Editing a nanobody against a bacterial DUF86 domain-containing protein

The target is a bacterial DUF86 domain-containing protein.

Target sequence: MRLETRKLLEDMRQACALVHGFTAGKTLADYQADALLRSGVERQFEIIGKALGRLLRTDPQTAAQISQYRRIISFRNVLIHGYDVVEDEVVWDVVQRDLPVLHREVEAFLALP

Starting nanobody, numbered sequentially like the target: QVQLVETGGGLVQAGGSLRLSCATSGFDFYFSTLGWYRQAPGKERELVASISLGGKTKYADSVKGRFTISRDNAKNTISLEMNSLKPDDTAVYYCNIKNFDEDVEENWGQGTQVTVSS

Predicted complex (target, then binder):
């Protein structure tokens, strides 16, 4: 594995772990009521999307094996460019459904030599 | 390339029903805002219905209770179920998407004619 690829995957793993920690034991209602929590989660997804975008440019074969990479990049772009239309329920759904898949795939890559 | 292809238009009697469909490709459908617009001859294009990223719907007052917008994220399609059609619903119907890949980008289909006869 290239050193730059490993670094990008490690950055994504750390961001996934932070989102899990931020949201552990919380509900959608908790998320909607806590602006600090929302800001922290959104920031970590911006990091994930930026790292994945860079991975796509520098190691496209590895990026293509991340099953939902286009969706994750598009989600990050909504957070940046579509700020006024992003809904808390959509962010929460990504946290609950898509993030665990990404986290497992990133861990699997980092387990390789 | 973003592509939007409307189908399901046609001629129908007043009180009838039609279902419009818009097949899409070339963008991330899930994270897009989707809508149907219509334009009658000599009039401005107007919003008929929209559906947000989270599935929240909005309707023009003139179609509330008669039209239903939906999205199928598995098939990358948007639909407009039109019931109790009136001659005033006669227009070219356009599907519309807003995506955020580089910045806010808006794309339109070619349109499909709906004609409601009395």
């Amino acid at each position: 594995m290239r050193l730059e690829t490993r670094k990008l995957l490690e950055d994504m793993r750390q961001a996934c772990a932070l989102v899990h920690g931020f949201t552990a034991g919380k509900t959608l209602a908790d998320y909607q009521a806590d602006a600090l929590l929302r800001s922290g989660v959104e920031r970590q997804f911006e990091i994930i999307g930026k790292a994945l975008g860079r991975l796509l440019r520098t190691d496209p074969q590895t990026a293509a094996q991340i099953s939902q990479y286009r969706r994750i990049i598009s989600f990050r772009n909504v957070l940046i460019h579509g700020y006024d239309v992003v809904e808390d329920e959509v962010v929460w759904d990504v946290v609950q459904r898509d993030l665990p898949v990404l986290h497992r795939e990133v861990e699997a890559f980092l387990a390789l030599p | 390339q973003v592509q939007l292809v409307e189908t399901g238009g046609g001629l129908v009697q007043a009180g009838g029903s039609l279902r419009l469909s818009c097949a899409t490709s070339g963008f991330d459908f899930y994270f897009s805002t989707l809508g149907w617009y219509r334009q009658a001859p000599g009039k401005e294009r107007e919003l008929v219905a929209s559906i947000s990223l989270g599935g929240k719907t909005k309707y023009a007052d003139s179609v509330k209770g008669r039209f239903t917008i939906s999205r199928d994220n598995a098939k990358n399609t948007i639909s407009l179920e039109m019931n109790s059609l009136k001659p005033d619903d006669t227009a070219v119907y356009y599907c519309n998407i807003k995506n955020f890949d580089e910045d806010v980008e808006e794309n339109w289909g070619q349109g499909t004619q709906v004609t409601v006869s009395s």

All structures and binding outcomes here are computed predictions, and none has been measured in an experiment.

The first step makes two edits to the binder, F31L and D103G. Phe31, in its CDR1 loop, rests against the target's Arg71, Ser74, Phe75, Val78, Val90 and Val94, while Asp103, in CDR3, only grazes target His81. Together the edits are predicted to make the binder stickier, so this variant becomes the reference, the design that further edits build on and are compared with. Leu31 keeps only Arg71, Ser74 and Phe75, but binder Asp28 gains a salt bridge to target Arg71 and binder Tyr30 now meets target Val90. The smaller leucine may let CDR1 settle better, though glycine's flexibility in CDR3 could also contribute.

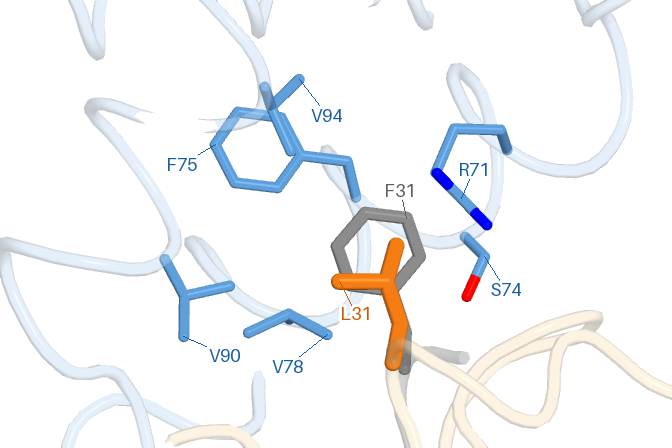
F31L near target Arg71, Ser74 and Phe75, with the old side chain gray, the new one orange and target residues blue. Each close-up shows one of several predicted models, with close polar atoms joined by dashes; the text counts only contacts that most of the models share.

Next come Y30G and E102M. Tyr30 lies against the target's Arg71 and Val90 and hydrogen-bonds to its Asp93, whereas Glu102 just brushes target Asn77. The predicted association is disfavored relative to the reference. Gly30 makes no lasting contact, and Met102 is as peripheral as the glutamate was. Losing tyrosine's ring and hydroxyl is the likelier cause, although the edits are not separated.

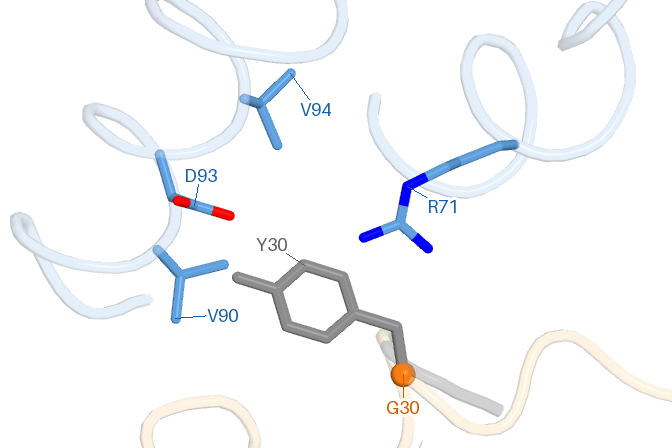
Y30G beside target Arg71, Val90 and Asp93.

Y30K and F100Y change that same tyrosine along with CDR3's Phe100, which sits against target Asn77, Val78 and Gly82 and hydrogen-bonds to Asn77 through the backbone. By prediction, this variant may well bind less tightly than the reference. Tyr100 reproduces the phenylalanine's contacts. Lys30 forms a salt bridge with target Asp93, but it loses Val90 and brings a positive charge close to Arg71, which may cancel the gain.

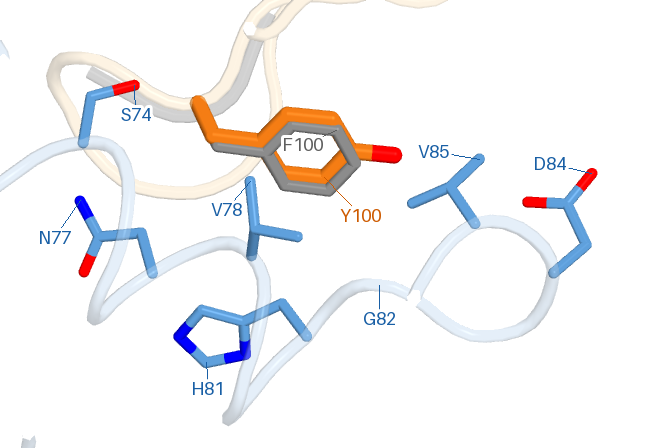
F100Y among target Asn77, Val78, His81 and Gly82.

The following step pairs D28E with D101G. Asp28 holds the salt bridge to target Arg71, and Asp101, in CDR3, hydrogen-bonds to target Ser74 and, through the backbone, to Asn77. The binder is predicted to be far less sticky. It has no reliable docked position, so there are no new contacts to interpret. Glutamate's extra length or glycine's missing side chain could each disturb these polar links.

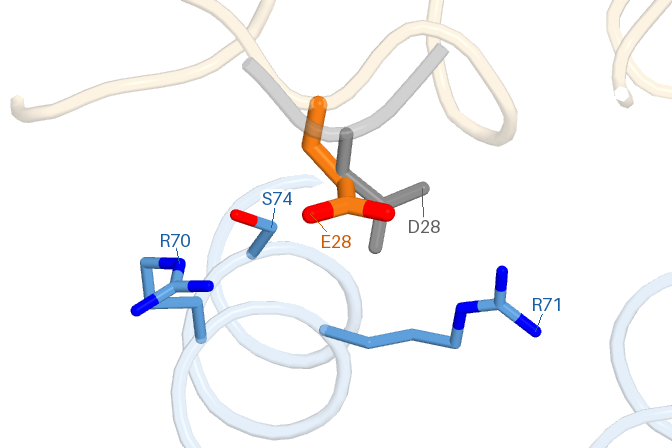
D28E near target Arg70, Arg71 and Ser74.

D101E and G103S lengthen the aspartate that binds target Ser74 and Asn77 and add a side chain to the glycine skimming target Asn77 and His81. The computed association is strongly disfavored, and the binder's placement is uncertain. Keeping the charge at 101 does not protect this pair. Perhaps the reach must be exact, or serine restricts the loop.

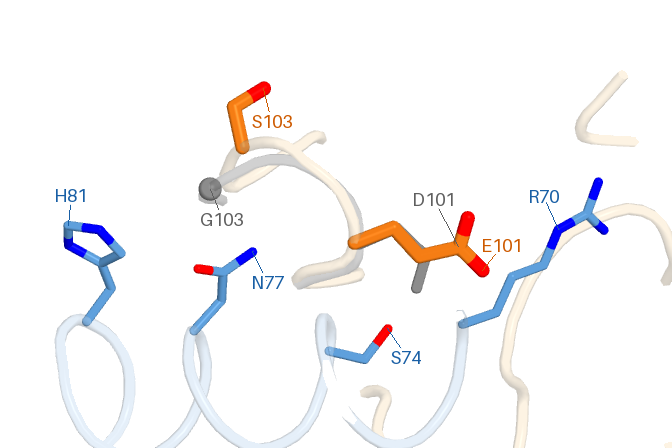
D101E and G103S with target Arg70, Ser74, Asn77 and His81.

S52Y, F100L and D101G come together. Ser52, in CDR2, hydrogen-bonds to target Glu87, while Phe100 and Asp101 meet the target's stretch from Ser74 to Gly82. This variant is expected to bind far less tightly than the reference, and no dependable complex emerges. With a small polar residue enlarged, a ring removed and a charge deleted, the cause cannot be assigned.

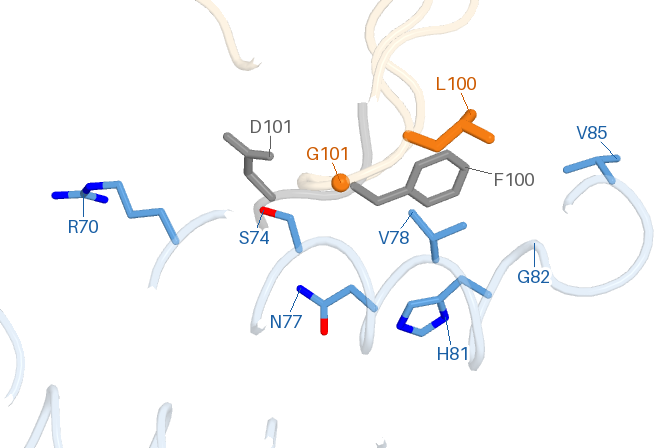
F100L and D101G near target Ser74, Asn77, Val78 and Gly82.

L31A, G54R and D101Y touch all three binding loops. Leu31 contacts target Arg71, Ser74 and Phe75, Gly54 makes a backbone hydrogen bond to target Glu87, and Asp101 bonds to target Ser74 and Asn77. The trio leaves the binder much less sticky in the prediction, without a trustworthy pose. Lost packing at 31 and added bulk at 54 or 101 are all plausible reasons.

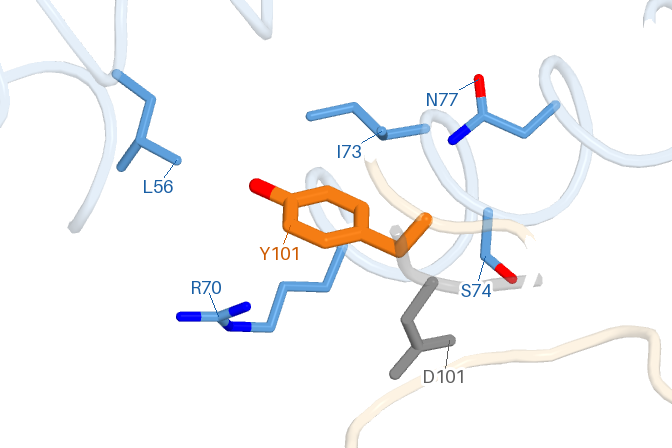
D101Y near target Arg70, Ile73, Ser74 and Asn77.

F100M is a single edit, exchanging the ring that lies on target Asn77, Val78 and Gly82 for a flexible hydrophobic chain. Association is predicted to be heavily disfavored relative to the reference. No clear binding position remains, and this time the loss belongs to one residue. A flat, rigid ring probably covers the surface around the target's glycine in a way methionine cannot.

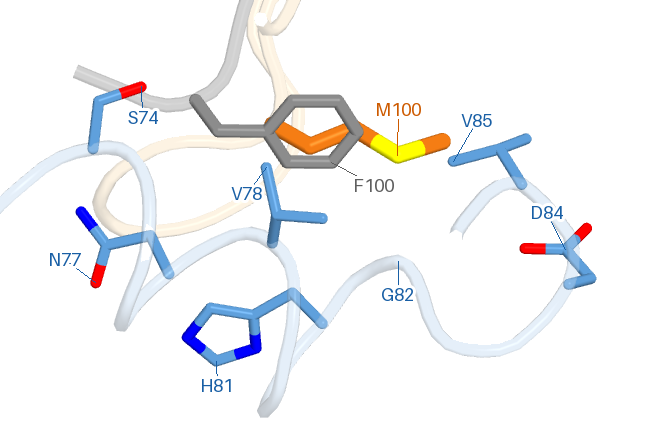
F100M, laid onto the reference pose, with target Asn77, Val78 and Gly82.

F100L puts a branched side chain in place of the same ring on target Asn77, Val78 and Gly82. This variant is expected to bind much more weakly than the reference, again with no reliable pose. Hydrophobicity alone seems insufficient here, and this edit could by itself account for the earlier triple that contained it.

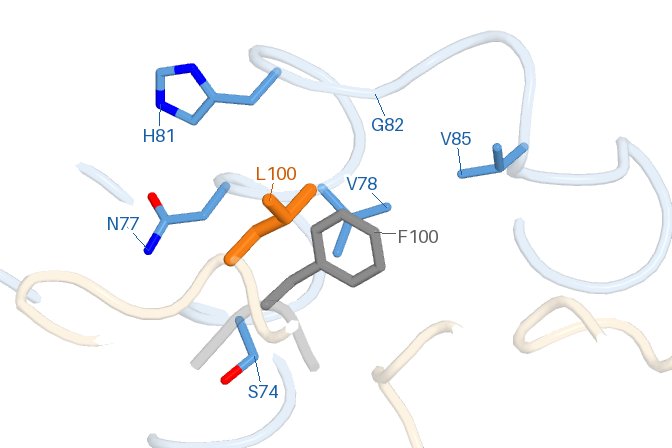
F100L beside target Asn77, Val78, His81 and Gly82.

Y30F and F100I remove the hydroxyl that Tyr30 offers target Asp93 and replace the ring resting on target Val78 and Gly82. The modelled binder becomes far less sticky and cannot be placed with confidence. Isoleucine fits the pattern of nonaromatic residues faring poorly at 100, so the step says little about the hydroxyl's own value.

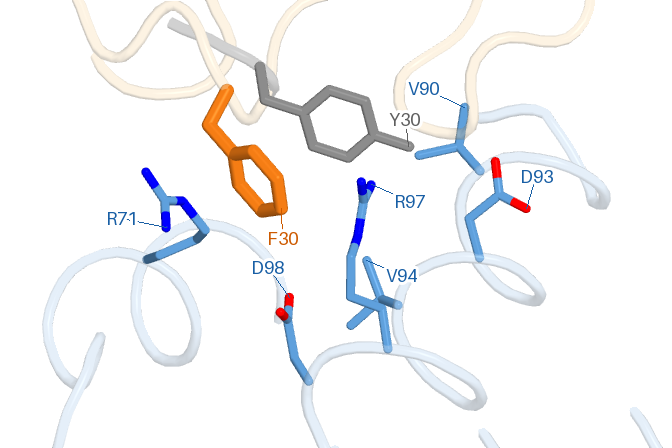
Y30F near target Arg71, Val90 and Asp93.

L53M alters a CDR2 leucine that nestles against target Val78 and Val90. The predicted association is favored over the reference, so the edit is kept and this variant becomes the new reference. Met53 contacts only Val78 in this model, so the contacts do not explain the gain. An unbranched chain may simply adapt more easily to this hydrophobic patch.

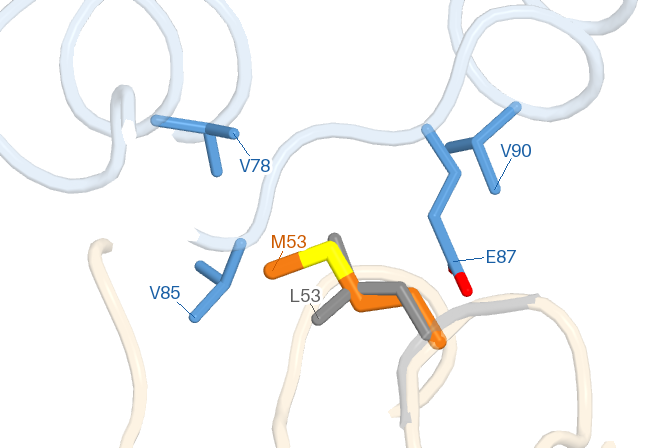
L53M with target Val78, Val85, Glu87 and Val90.

The next edit is D101H. In the current reference, Asp101 lies against target Arg70 and forms a salt bridge with it, besides bonding to Ser74 and Asn77. The variant may well bind less tightly, according to the prediction. His101 still touches Arg70 and keeps the backbone bond to Asn77, but the salt bridge and the Ser74 bond are gone. This suggests that the carboxylate itself contributes.

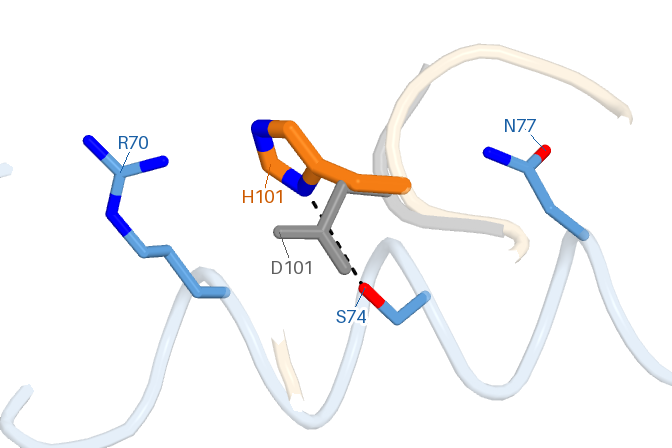
D101H facing target Arg70, Ser74 and Asn77.

F27Y, Y30T and D101N follow. Phe27 hardly reaches target Arg70, Tyr30 spans target Arg71, Val90 and Asp93, and Asp101 links target Arg70, Ser74 and Asn77. The binder is computed to be much less sticky. Tyr27 now leans on Arg70 and Thr30 hydrogen-bonds to Arg71, but position 30 loses Val90 and Asp93. Asn101 keeps both hydrogen bonds while losing Arg70. The lost ring and charge probably outweigh the new contacts.

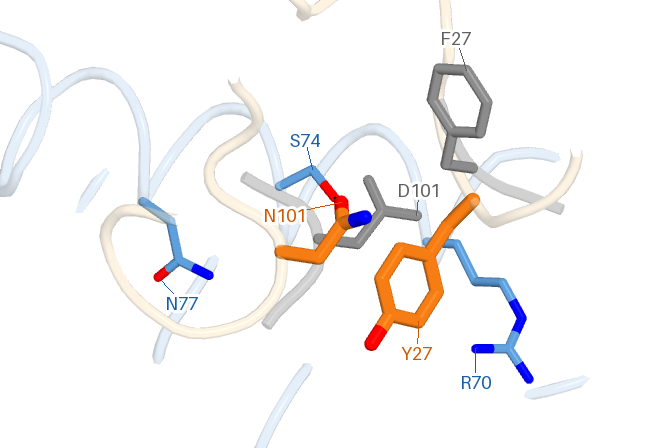
D101N and F27Y near target Arg70, Ser74 and Asn77.

Y30K and L31P replace the adjacent CDR1 residues that together cover target Arg71, Ser74, Phe75, Val90 and Asp93. Their predicted association is strongly disfavored, with no settled pose. The earlier variant with Lys30 still docked, so proline, which constrains the backbone, may be adding damage by reshaping the loop.

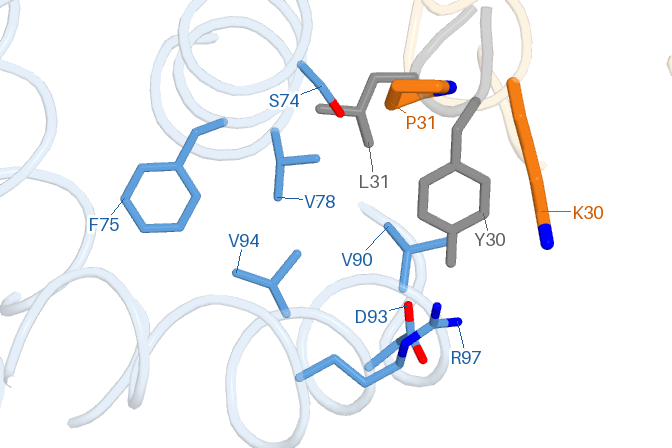
L31P and Y30K near target Ser74, Phe75, Val90 and Asp93.

L31T and F100L change the leucine on target Arg71, Ser74 and Phe75 and the phenylalanine on target Asn77, Val78, His81 and Gly82. The variant is expected to bind far more weakly than the reference, and its position is unresolved. F100L alone did as much to an earlier reference, so threonine cannot be judged from this pair.

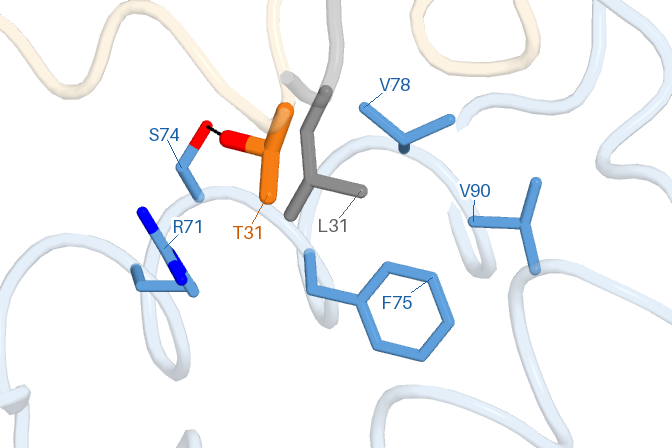
L31T beside target Arg71, Ser74 and Phe75.

V104A trims a CDR3 valine that rests on target His81. The edit is predicted to leave the binder about as sticky as before, and the reference keeps its valine. Ala104 only grazes His81, and binder Asp101 loses its packing on target Arg70 and its hydrogen bond to Ser74. Those contacts may individually count for little, a reminder that a lost contact need not change the outcome.

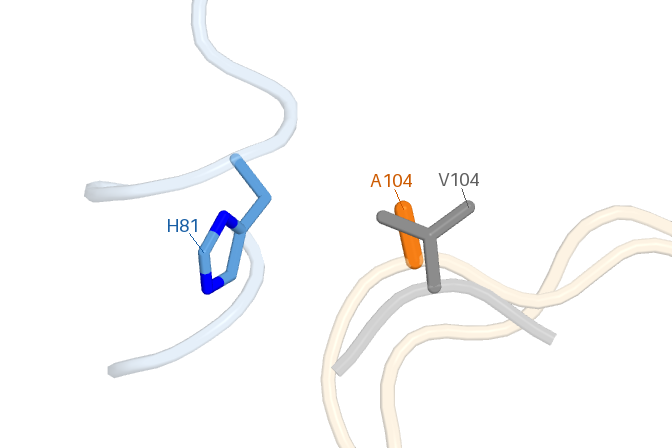
V104A next to target His81.

Y30G and L31H remove the tyrosine bridging target Arg71, Val90 and Asp93 and put a polar ring where leucine meets target Phe75. The modelled association is heavily disfavored, and no credible pose is found. The earlier Gly30 variant suffered less, which hints that histidine suits this partly hydrophobic spot poorly, though the other residues differ too.

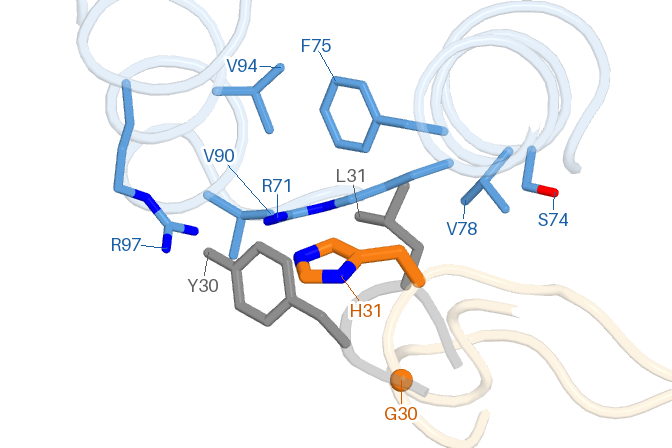
L31H and Y30G near target Arg71, Phe75, Val90 and Val94.

G54Y adds a large ring to the CDR2 glycine whose backbone hydrogen-bonds to target Glu87. This single-edit variant is predicted to bind far less tightly than the reference and has no dependable docked position. With the backbone so near the target, there may be too little room for tyrosine.

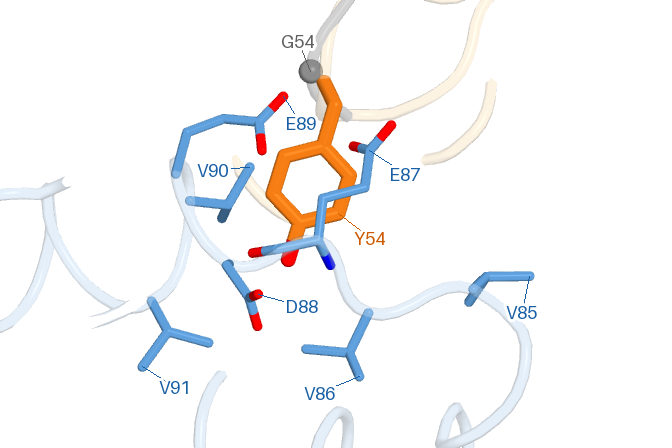
G54Y, laid onto the reference pose, near target Val86, Glu87, Asp88 and Glu89.

L34G, G54A and K56R make up another step. Leu34 has no stable contact with the target, Gly54 holds the backbone bond to target Glu87, and Lys56, also in CDR2, only skims Glu87. The edits make the binder stickier in the prediction, and all three are kept. Ala54 retains the bond and presses against Glu87, while Arg56 forms salt bridges with both target Glu87 and Glu89. A methyl group apparently fits at 54, and arginine's broad charged tip can span two acids. Gly34 remains out of contact, and none of the three can be credited separately.

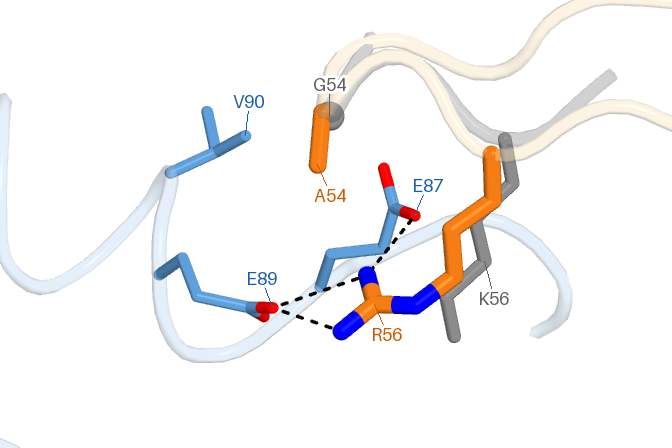
G54A and K56R with target Glu87, Glu89 and Val90.

That variant is the best design overall. It carries F31L, L34G, L53M, G54A, K56R and D103G, has a confidently modelled interface, and is predicted to bind far better than the starting nanobody.

Its sequence: QVQLVETGGGLVQAGGSLRLSCATSGFDFYLSTGGWYRQAPGKERELVASISMAGRTKYADSVKGRFTISRDNAKNTISLEMNSLKPDDTAVYYCNIKNFDEGVEENWGQGTQVTVSS

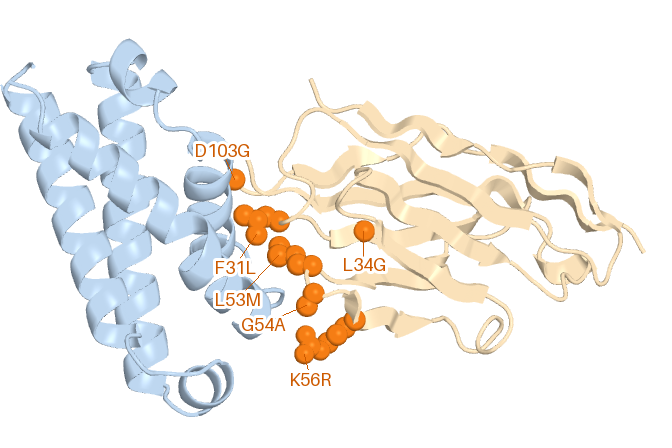
The whole final complex, with the target pale blue, the binder pale orange and side chains that differ from the start as orange spheres.

The predictions favor a binder that matches the charges around the target's hydrophobic patch. The target's Arg70 and Arg71 pair with short acidic side chains, the binder's Asp101 and Asp28. The target's Glu87 and Glu89 suit a positive residue such as Arg56, with hydrogen bonds to Glu87 from binder Ser52 and the neighboring backbone. Between these regions, the favored arrangement has Tyr30 reaching target Val90 and Asp93, a medium-sized hydrophobic residue such as Leu31 on target Phe75, and Met53 on target Val78. An aromatic ring at binder position 100, over target Asn77, Val78 and Gly82, is among the best-supported preferences, while position 104 tolerates trimming.

The predictions discourage nonaromatic replacements for Phe100, loss of the aspartate at 101, and bulk at 54. Every variant that replaces Tyr30 or Leu31 also fares worse, but those edits always come with others, so that advice is less certain.